# Side-chain changes in a minibinder against a DUF4827 domain-containing protein

The target is a DUF4827 domain-containing protein from Bacteroidales.

Target sequence: MKKIVGWVLLGCAAWAFSACDDNKSYAEMLKDERDAIERLIDEEGIVVLDEYPADGVFAENEFYLMDNDVYINVIDSGNGDHMGSRQNVICRFKARVFMNDTLEWDGFASSAFPVTMVCSYSSYYNTIQAYASSEDGNNYLSNFVSEGLASGLQYVGDSSEVKLIVPFKVSSSMFLQSGDPVYYERVRYIFEK

Starting binder sequence: MTYAEAEAVHDEIAAPGFFMRRRDRNGDLLFQVVFVRDPDGERSYAFVLRREGDDYYLAVADADDPDFDTEDLSPDLYIDPREFYERLEALLR

In silico complex, binder last:
């Protein structure tokens, strides 16, 4: 059976505790994640800011912790065009999981398909919801589309690049199921016109 | 050719394609996969390099196969990586 197929299964397994996981409780998953993120912060020399920079400018190692527990560093704030209530976003990213073995993906090659995120702002949650466009077809990287991956759009817009550290609770189903936080070392957002 | 030389050749060809790579906690590469699209069609290929100790395996898989699994590919062959990647270039022209 393809392990990728197992990664697409949604939601209920994480809340059922141990139905699809190695008998690790949700509380243990949260602790292991915190420990892994703390190690990453230490190893990368990351400084977690108390406030979002007033000028929007980040040093390479400065991250801001958002309300949904996503960490953001802004590499390039883009052209100043921010999303409204809805936006389709062409996204490329370089990502890795790091809690145990390192597994990494690099989607910046020109022959790779970018991911199309269908993004909308949720006023109820004050978050950006995102779904993979059905028009992307069979694109493995579409399995990464999530609230967490789209979170940078709260602060930056078109033609921007960010780094993100995304906890599993706001990730796609495969990371929610595994309990892995994801470090996106580079995310590019391009607004589809 | 050694495994380290095969890894270097595989990385050189990875530049035009998407890759997926797994390392253990010591930083030792367990496998690397390059996904490359056929320029004439919609098929995707996975070119797998897998390390087992000082040995390695090369494999080609249909990346669109629903049974594709980078960890369960059993390479059918061990060949000169340059011959392997010459075949890759021919597929991508």

All structures and effects on binding described here are computed predictions, plausible but not measured.

(1) The first candidate changes binder phenylalanine 19 to valine. In the binder's first strand, Phe19 lies against target Asp106 and pairs with it through a backbone hydrogen bond. Taken alone, the valine variant is predicted to bind far more tightly than the starting design, and it becomes the working design. Val19 keeps the hydrogen bond but gives up the packing. The pose shifts, bringing binder Phe18 against target Phe93 and Gly107 and altering the hydrogen bond from binder Arg23 to target Thr102. Valine favors strand geometry, and its smaller size may let Phe18 settle more fully against the target.

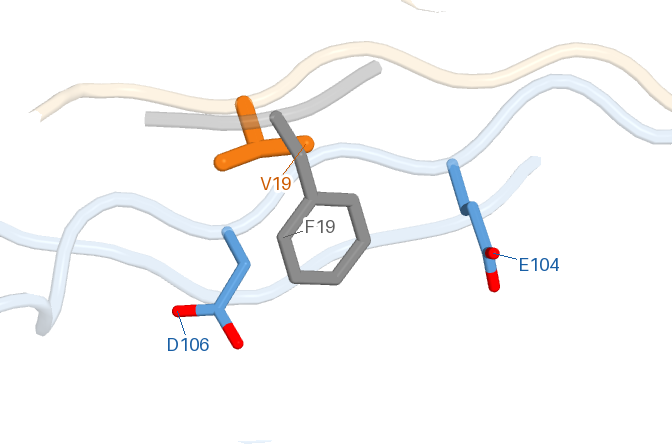
Phenylalanine 19 to valine, with the old side chain in gray, the new one in orange, and target Glu104 and Asp106 in blue. The close-ups each come from a single predicted structure, whose polar contacts are dashed; a bond that most other predictions lack is treated as absent in the text.

(2) This candidate changes binder proline 16 to serine and arginine 23 to histidine. The old residues make hydrogen bonds through their backbones to target Ser111 and Thr102, respectively. Under these changes, predicted binding is far worse, and both are set aside. In a shifted pose, His23 pairs with the backbone of Thr102, Ser16 has no lasting contact, and binder Phe18 leaves target Phe93, Asp106 and Gly107. The poorer seating of Phe18 may explain the loss, although neither change can be singled out.

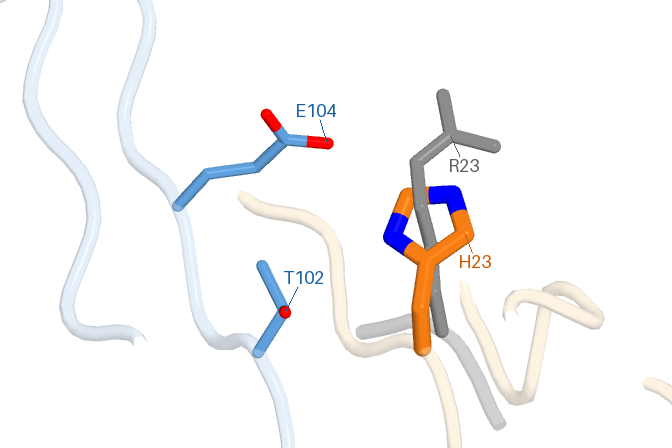
Arginine 23 to histidine near target Thr102 and Glu104, with the old binder laid onto the new pose.

(3) Binder phenylalanine 18 changes to tyrosine and valine 19 to serine. Phe18 nestles among target Phe93, Trp105, Asp106, Gly107, Tyr140 and Leu141, while Val19 pairs with the backbone of Asp106. The computed verdict is strongly detrimental, and the working design stands. The variant cannot be placed reliably, so its contacts are unknown. A hydroxyl may be unwelcome in this largely hydrophobic site, and serine may support the strand less well than valine.

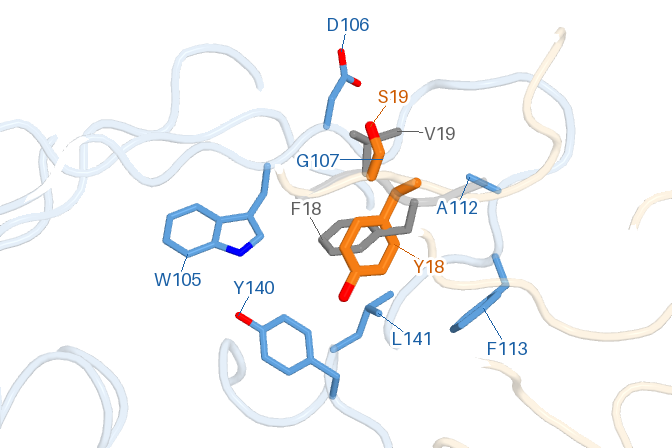
Phenylalanine 18 to tyrosine and valine 19 to serine, laid onto the earlier pose near target Trp105, Asp106, Tyr140 and Leu141.

(4) Binder arginine 21 changes to leucine and aspartate 64 to glutamine. Arg21 rests against target Glu104 and pairs with its backbone, whereas Asp64, in a loop, only grazes target Asn138 and Asn139. This variant is expected to bind far less tightly than the working design and is not kept. No dependable pose emerges. Removing a positive charge beside Glu104 is a plausible cause, but the glutamine may contribute.

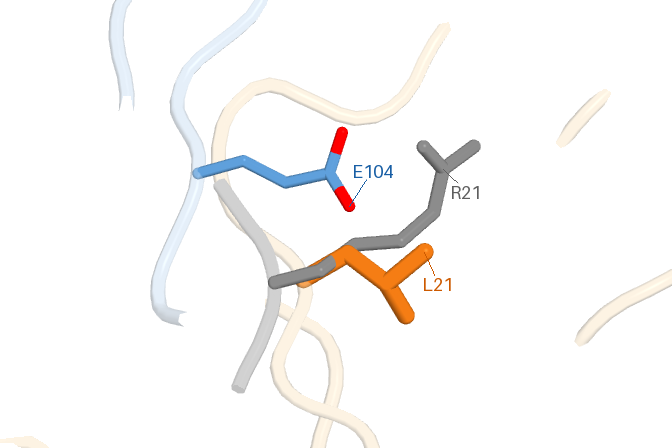
Arginine 21 to leucine beside target Glu104.

(5) The next candidate changes binder methionine 20 to tryptophan. Met20 extends from the first strand onto target Leu103, Trp105 and Tyr140. With this change, modelled binding is much worse, so methionine stays. The binder's position becomes uncertain. A flexible methionine can adapt to the space among these hydrophobic side chains, whereas the rigid indole is probably too bulky.

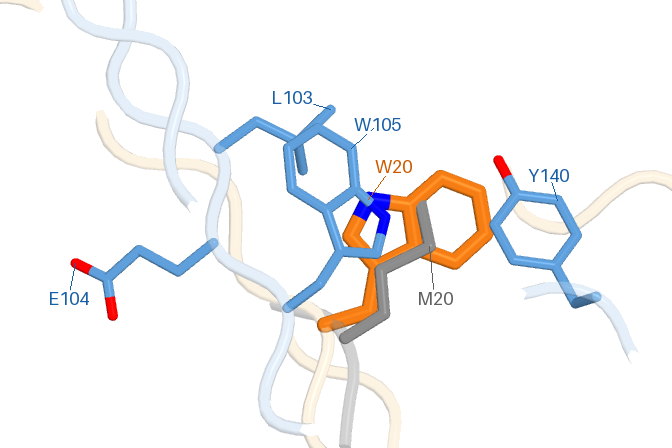
Methionine 20 to tryptophan among target Leu103, Glu104, Trp105 and Tyr140.

(6) Binder phenylalanine 18 changes to lysine, replacing the ring that contacts target Phe93, Trp105, Asp106, Gly107, Tyr140 and Leu141. The prediction judges this highly detrimental, and Phe18 is retained. No trustworthy arrangement of the complex is found. Despite the nearby Asp106, lysine would probably sacrifice aromatic packing and bury a charge among nonpolar groups. Because the change is made alone, it points directly to the importance of position 18.

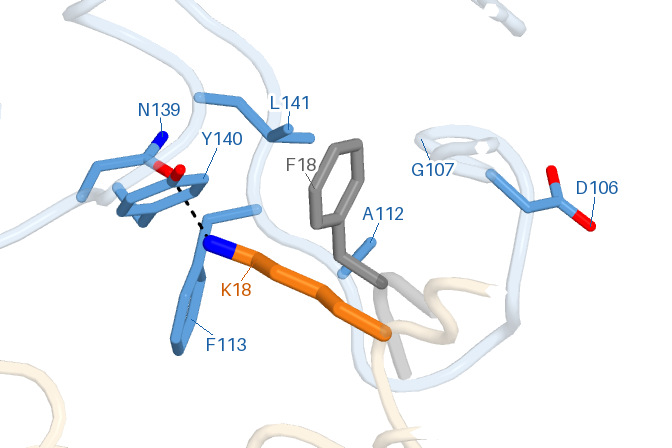
Phenylalanine 18 to lysine near target Asp106, Phe113, Tyr140 and Leu141.

(7) This candidate changes binder phenylalanine 35 to valine and aspartate 64 to leucine. Phe35, in the second strand, lies against target Phe113 and Tyr140, and Asp64 brushes target Asn138 and Asn139. The variant is predicted to bind far more weakly than the working design and is dropped. Its pose is unresolved. Valine may be too short to reach the two aromatic rings, and leucine may suit the polar asparagines poorly.

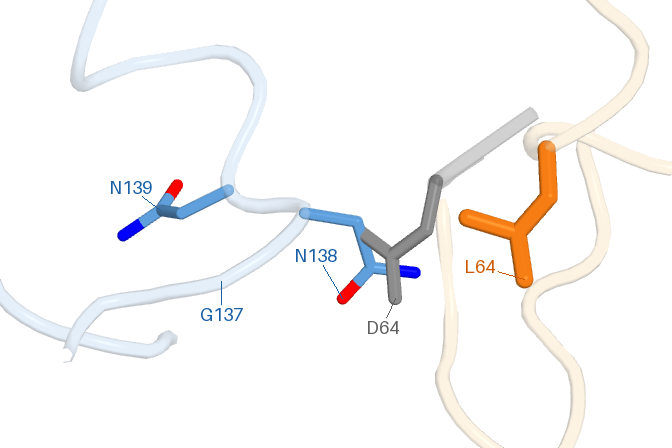
Aspartate 64 to leucine near target Gly137, Asn138 and Asn139.

(8) Binder phenylalanine 18 changes to tryptophan, valine 19 to asparagine and aspartate 64 to leucine. Phe18 occupies the site around target Trp105 and Leu141, Val19 pairs with target Asp106, and Asp64 skims target Asn138 and Asn139. Under these changes, computed binding is far worse, and none is carried forward. There is no reliable pose to inspect. Tryptophan may overfill the site and asparagine may destabilize the strand, but their effects cannot be separated from each other or from the leucine's.

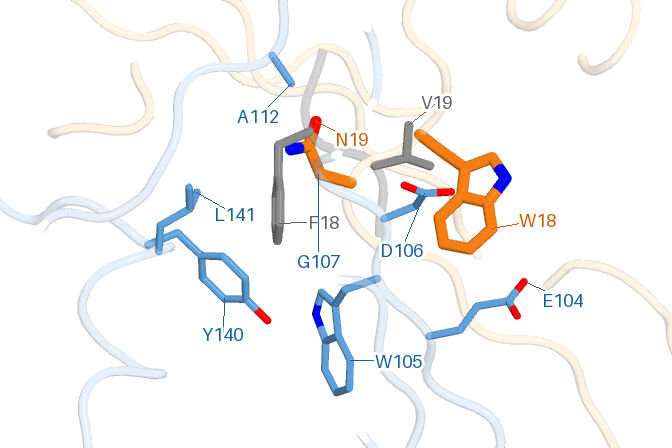
Phenylalanine 18 to tryptophan and valine 19 to asparagine, laid onto the earlier pose near target Trp105, Asp106, Tyr140 and Leu141.

(9) Binder proline 16 changes to isoleucine, serine 44 to isoleucine and aspartate 64 to serine. The Pro16 backbone bonds to target Ser111, while Ser44 lightly touches target Phe113 and Asp64 grazes target Asn138 and Asn139. The predicted verdict is beneficial, and all three changes enter the working design. Ile16 keeps the hydrogen bond, Ser64 just reaches Asn138, and Ile44, in the third strand, now packs against Phe113. Better hydrophobic cover for that ring is a reasonable explanation, although no variant isolates it.

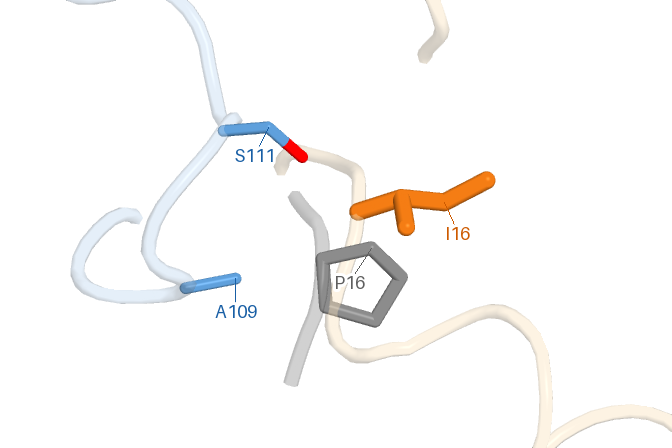
Proline 16 to isoleucine near target Ala109 and Ser111.

(10) This candidate changes binder glycine 17 to glutamine and glutamate 71 to arginine, both in loops. Gly17 makes slight contact with target Asp106, Ala109 and Ala112, and Glu71 has no persistent partner on the target. The variant is expected to bind far less tightly than the working design, which is unchanged. Its placement is uncertain. Position 17 may need glycine's small size or backbone freedom, though the charge reversal at position 71 could also matter.

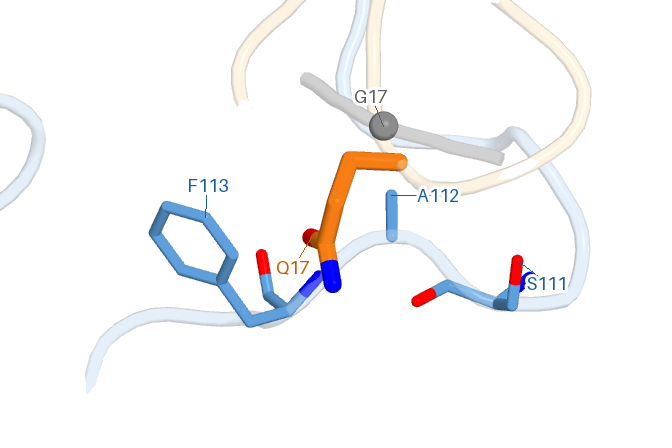
Glycine 17 to glutamine, laid onto the earlier pose near target Ser111, Ala112 and Phe113.

(11) Binder arginine 21 changes to tyrosine. Arg21 lies along target Glu104 and shares a backbone hydrogen bond with it. With tyrosine, predicted binding is worse, and arginine stays. Tyr21 preserves both contacts and adds a hydrogen bond to Glu104, while binder Ile16 gains backbone pairing with target Ala112. The contacts therefore do not explain the decline, which may reflect lost charge attraction to the glutamate.

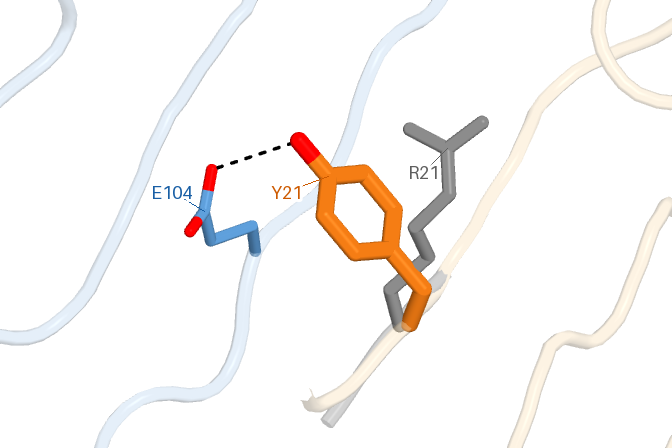
Arginine 21 to tyrosine beside target Glu104.

(12) Binder arginine 21 changes to methionine and arginine 37 to proline. Arg21 pairs with and leans on target Glu104, and Arg37, in the second strand, rests on target Phe113. The pair is computed to be detrimental and is not adopted. Both new residues keep these contacts, but the pose moves and binder Phe35 loses Phe113. Proline lacks an amide hydrogen and may distort the strand, while methionine again removes the positive charge beside Glu104.

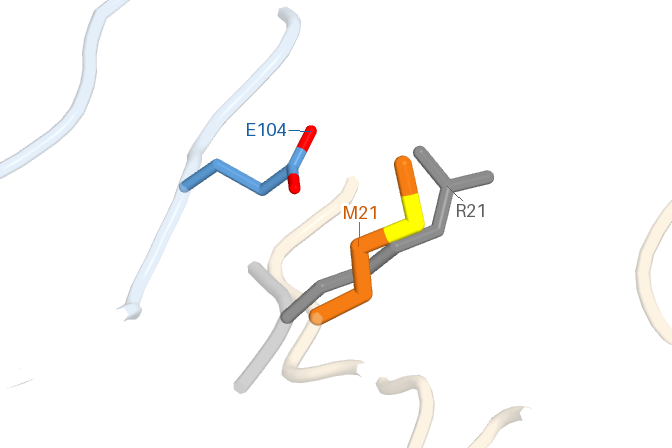
Arginine 21 to methionine beside target Glu104.

(13) The next candidate changes binder phenylalanine 35 to valine and aspartate 72 to serine. Phe35 spans target Phe113 and Tyr140, whereas Asp72 sits in a loop without regular target contact. The variant is predicted to bind much less tightly than the working design and is set aside. It yields no dependable pose. Val35 has now fared poorly with two different companion changes, which suggests, without proving, that the missing ring is responsible.

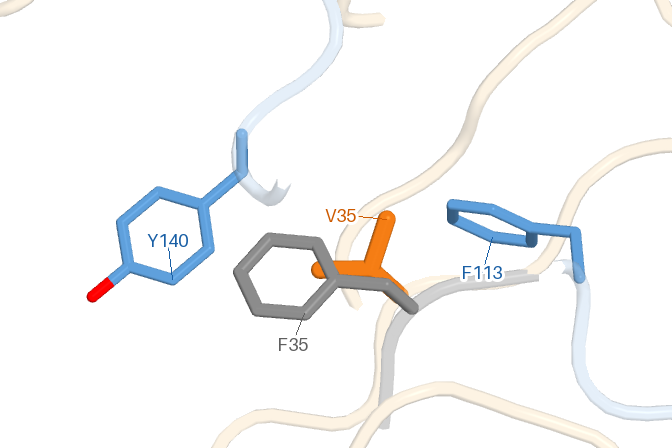
Phenylalanine 35 to valine, laid onto the earlier pose near target Phe113 and Tyr140.

(14) Binder isoleucine 16 changes to methionine, glycine 17 to aspartate and proline 75 to alanine. The Ile16 backbone bonds to target Ser111, Gly17 brushes target Asp106, Ala109 and Ala112, and Pro75 makes no lasting contact. Under these changes, modelled binding is far worse, and the working design stands. The pose shifts and Met16 loses the bond, while Asp17 packs against Ala109 and hydrogen-bonds to target Ser110, including its backbone. These gains leave the result unexplained, though replacing glycine may again strain the loop.

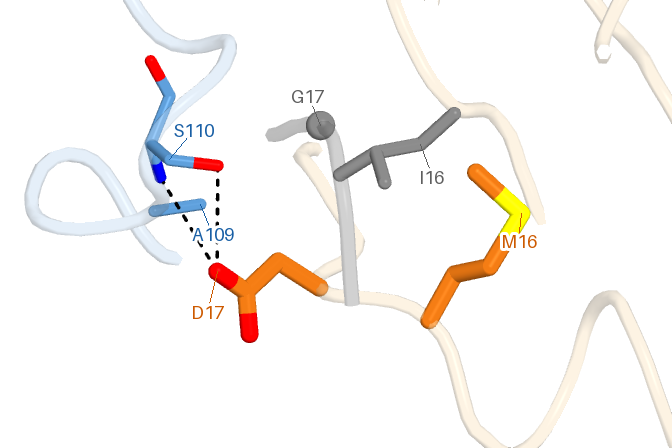
Glycine 17 to aspartate and isoleucine 16 to methionine near target Ala109 and Ser110, with the old binder laid onto the new pose.

(15) This candidate changes binder isoleucine 16 to histidine and threonine 70 to proline. Ile16 bonds through its backbone to target Ser111, and Thr70 has no consistent target contact. The computed verdict is beneficial, and both changes join the working design. His16 only grazes Ser111, and Pro70 gains no stable contact, so the interface offers no clear explanation. Proline may stiffen its loop, but either change could be responsible.

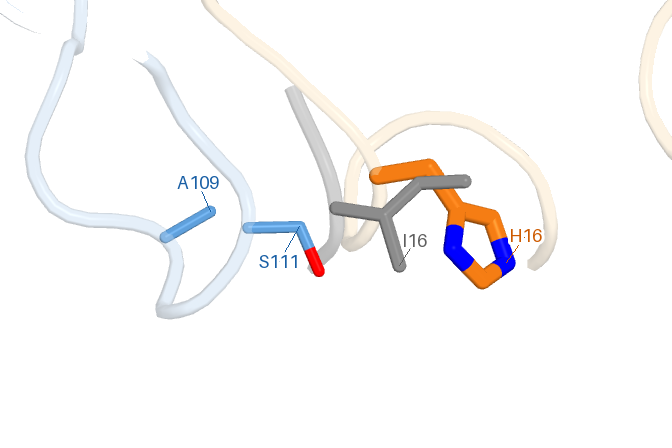
Isoleucine 16 to histidine near target Ala109 and Ser111.

(16) Binder glycine 17 changes to histidine, phenylalanine 18 to valine and phenylalanine 35 to tryptophan. Gly17 skims target Asp106, Ala109 and Ala112, Phe18 fills the site around target Trp105, and Phe35 meets target Phe113 and Tyr140. The variant is expected to bind far less tightly than the working design and is not kept. In a shifted pose, binder His16, His17 and Val19 gain contacts along the target loop from Ser110 to Ala112. Val18, however, only brushes Asp106 and Ala109, and Trp35 keeps Tyr140 but trades Phe113 for target Leu141. Binder Arg23 and Ile44 lose target Thr102 and Asn139, respectively. The new loop contacts probably cannot compensate for the lost aromatic packing.

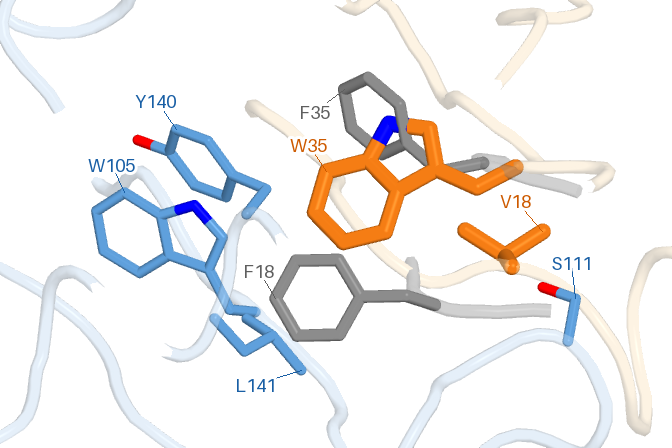
Phenylalanine 18 to valine and phenylalanine 35 to tryptophan near target Trp105, Ser111, Tyr140 and Leu141, with the old binder laid onto the new pose.

The best design overall is candidate 15, which is predicted to bind far better than the start and has a confidently modelled interface. It differs from the start by carrying His16, Val19, Ile44, Ser64 and Pro70.

Final binder sequence: MTYAEAEAVHDEIAAHGFVMRRRDRNGDLLFQVVFVRDPDGERIYAFVLRREGDDYYLAVADASDPDFDPEDLSPDLYIDPREFYERLEALLR

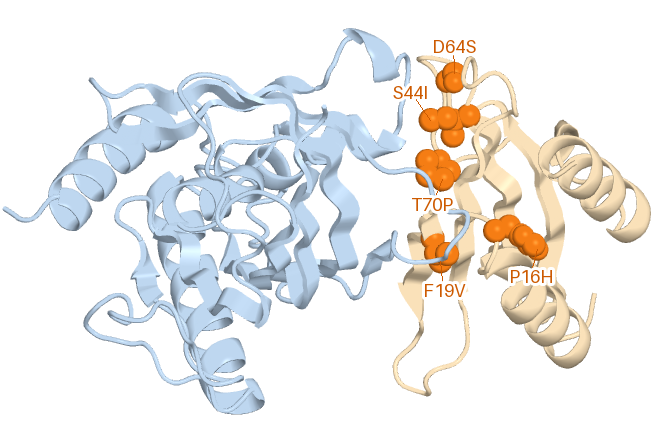
The final complex, with the target in pale blue, the binder in pale orange, and side chains that differ from the start as orange spheres.

The predictions favor a binder whose first strand runs alongside the target's, with the backbones of binder Val19, Arg21 and Arg23 bonding to target Asp106, Glu104 and Thr102. Along this strand they prefer phenylalanine at position 18 for the hydrophobic site around target Trp105, compact valine at 19, flexible methionine at 20, and arginine at 21, which forms a salt bridge with Glu104 in the final model. Binder Arg22 adds a salt bridge to target Asp101 and, with binder Phe31, covers target Leu103.

Beyond that strand, the favored design surrounds target Phe113 with an aromatic Phe35, a long Arg37 and a hydrophobic Ile44, although these positions are tested only in combination. Single changes argue against lysine at binder position 18, tryptophan at 20 and tyrosine at 21. Combined changes suggest also avoiding any side chain at 17, other replacements for Phe18 or Phe35, polar residues at 19, other neutral residues at 21 and proline at 37.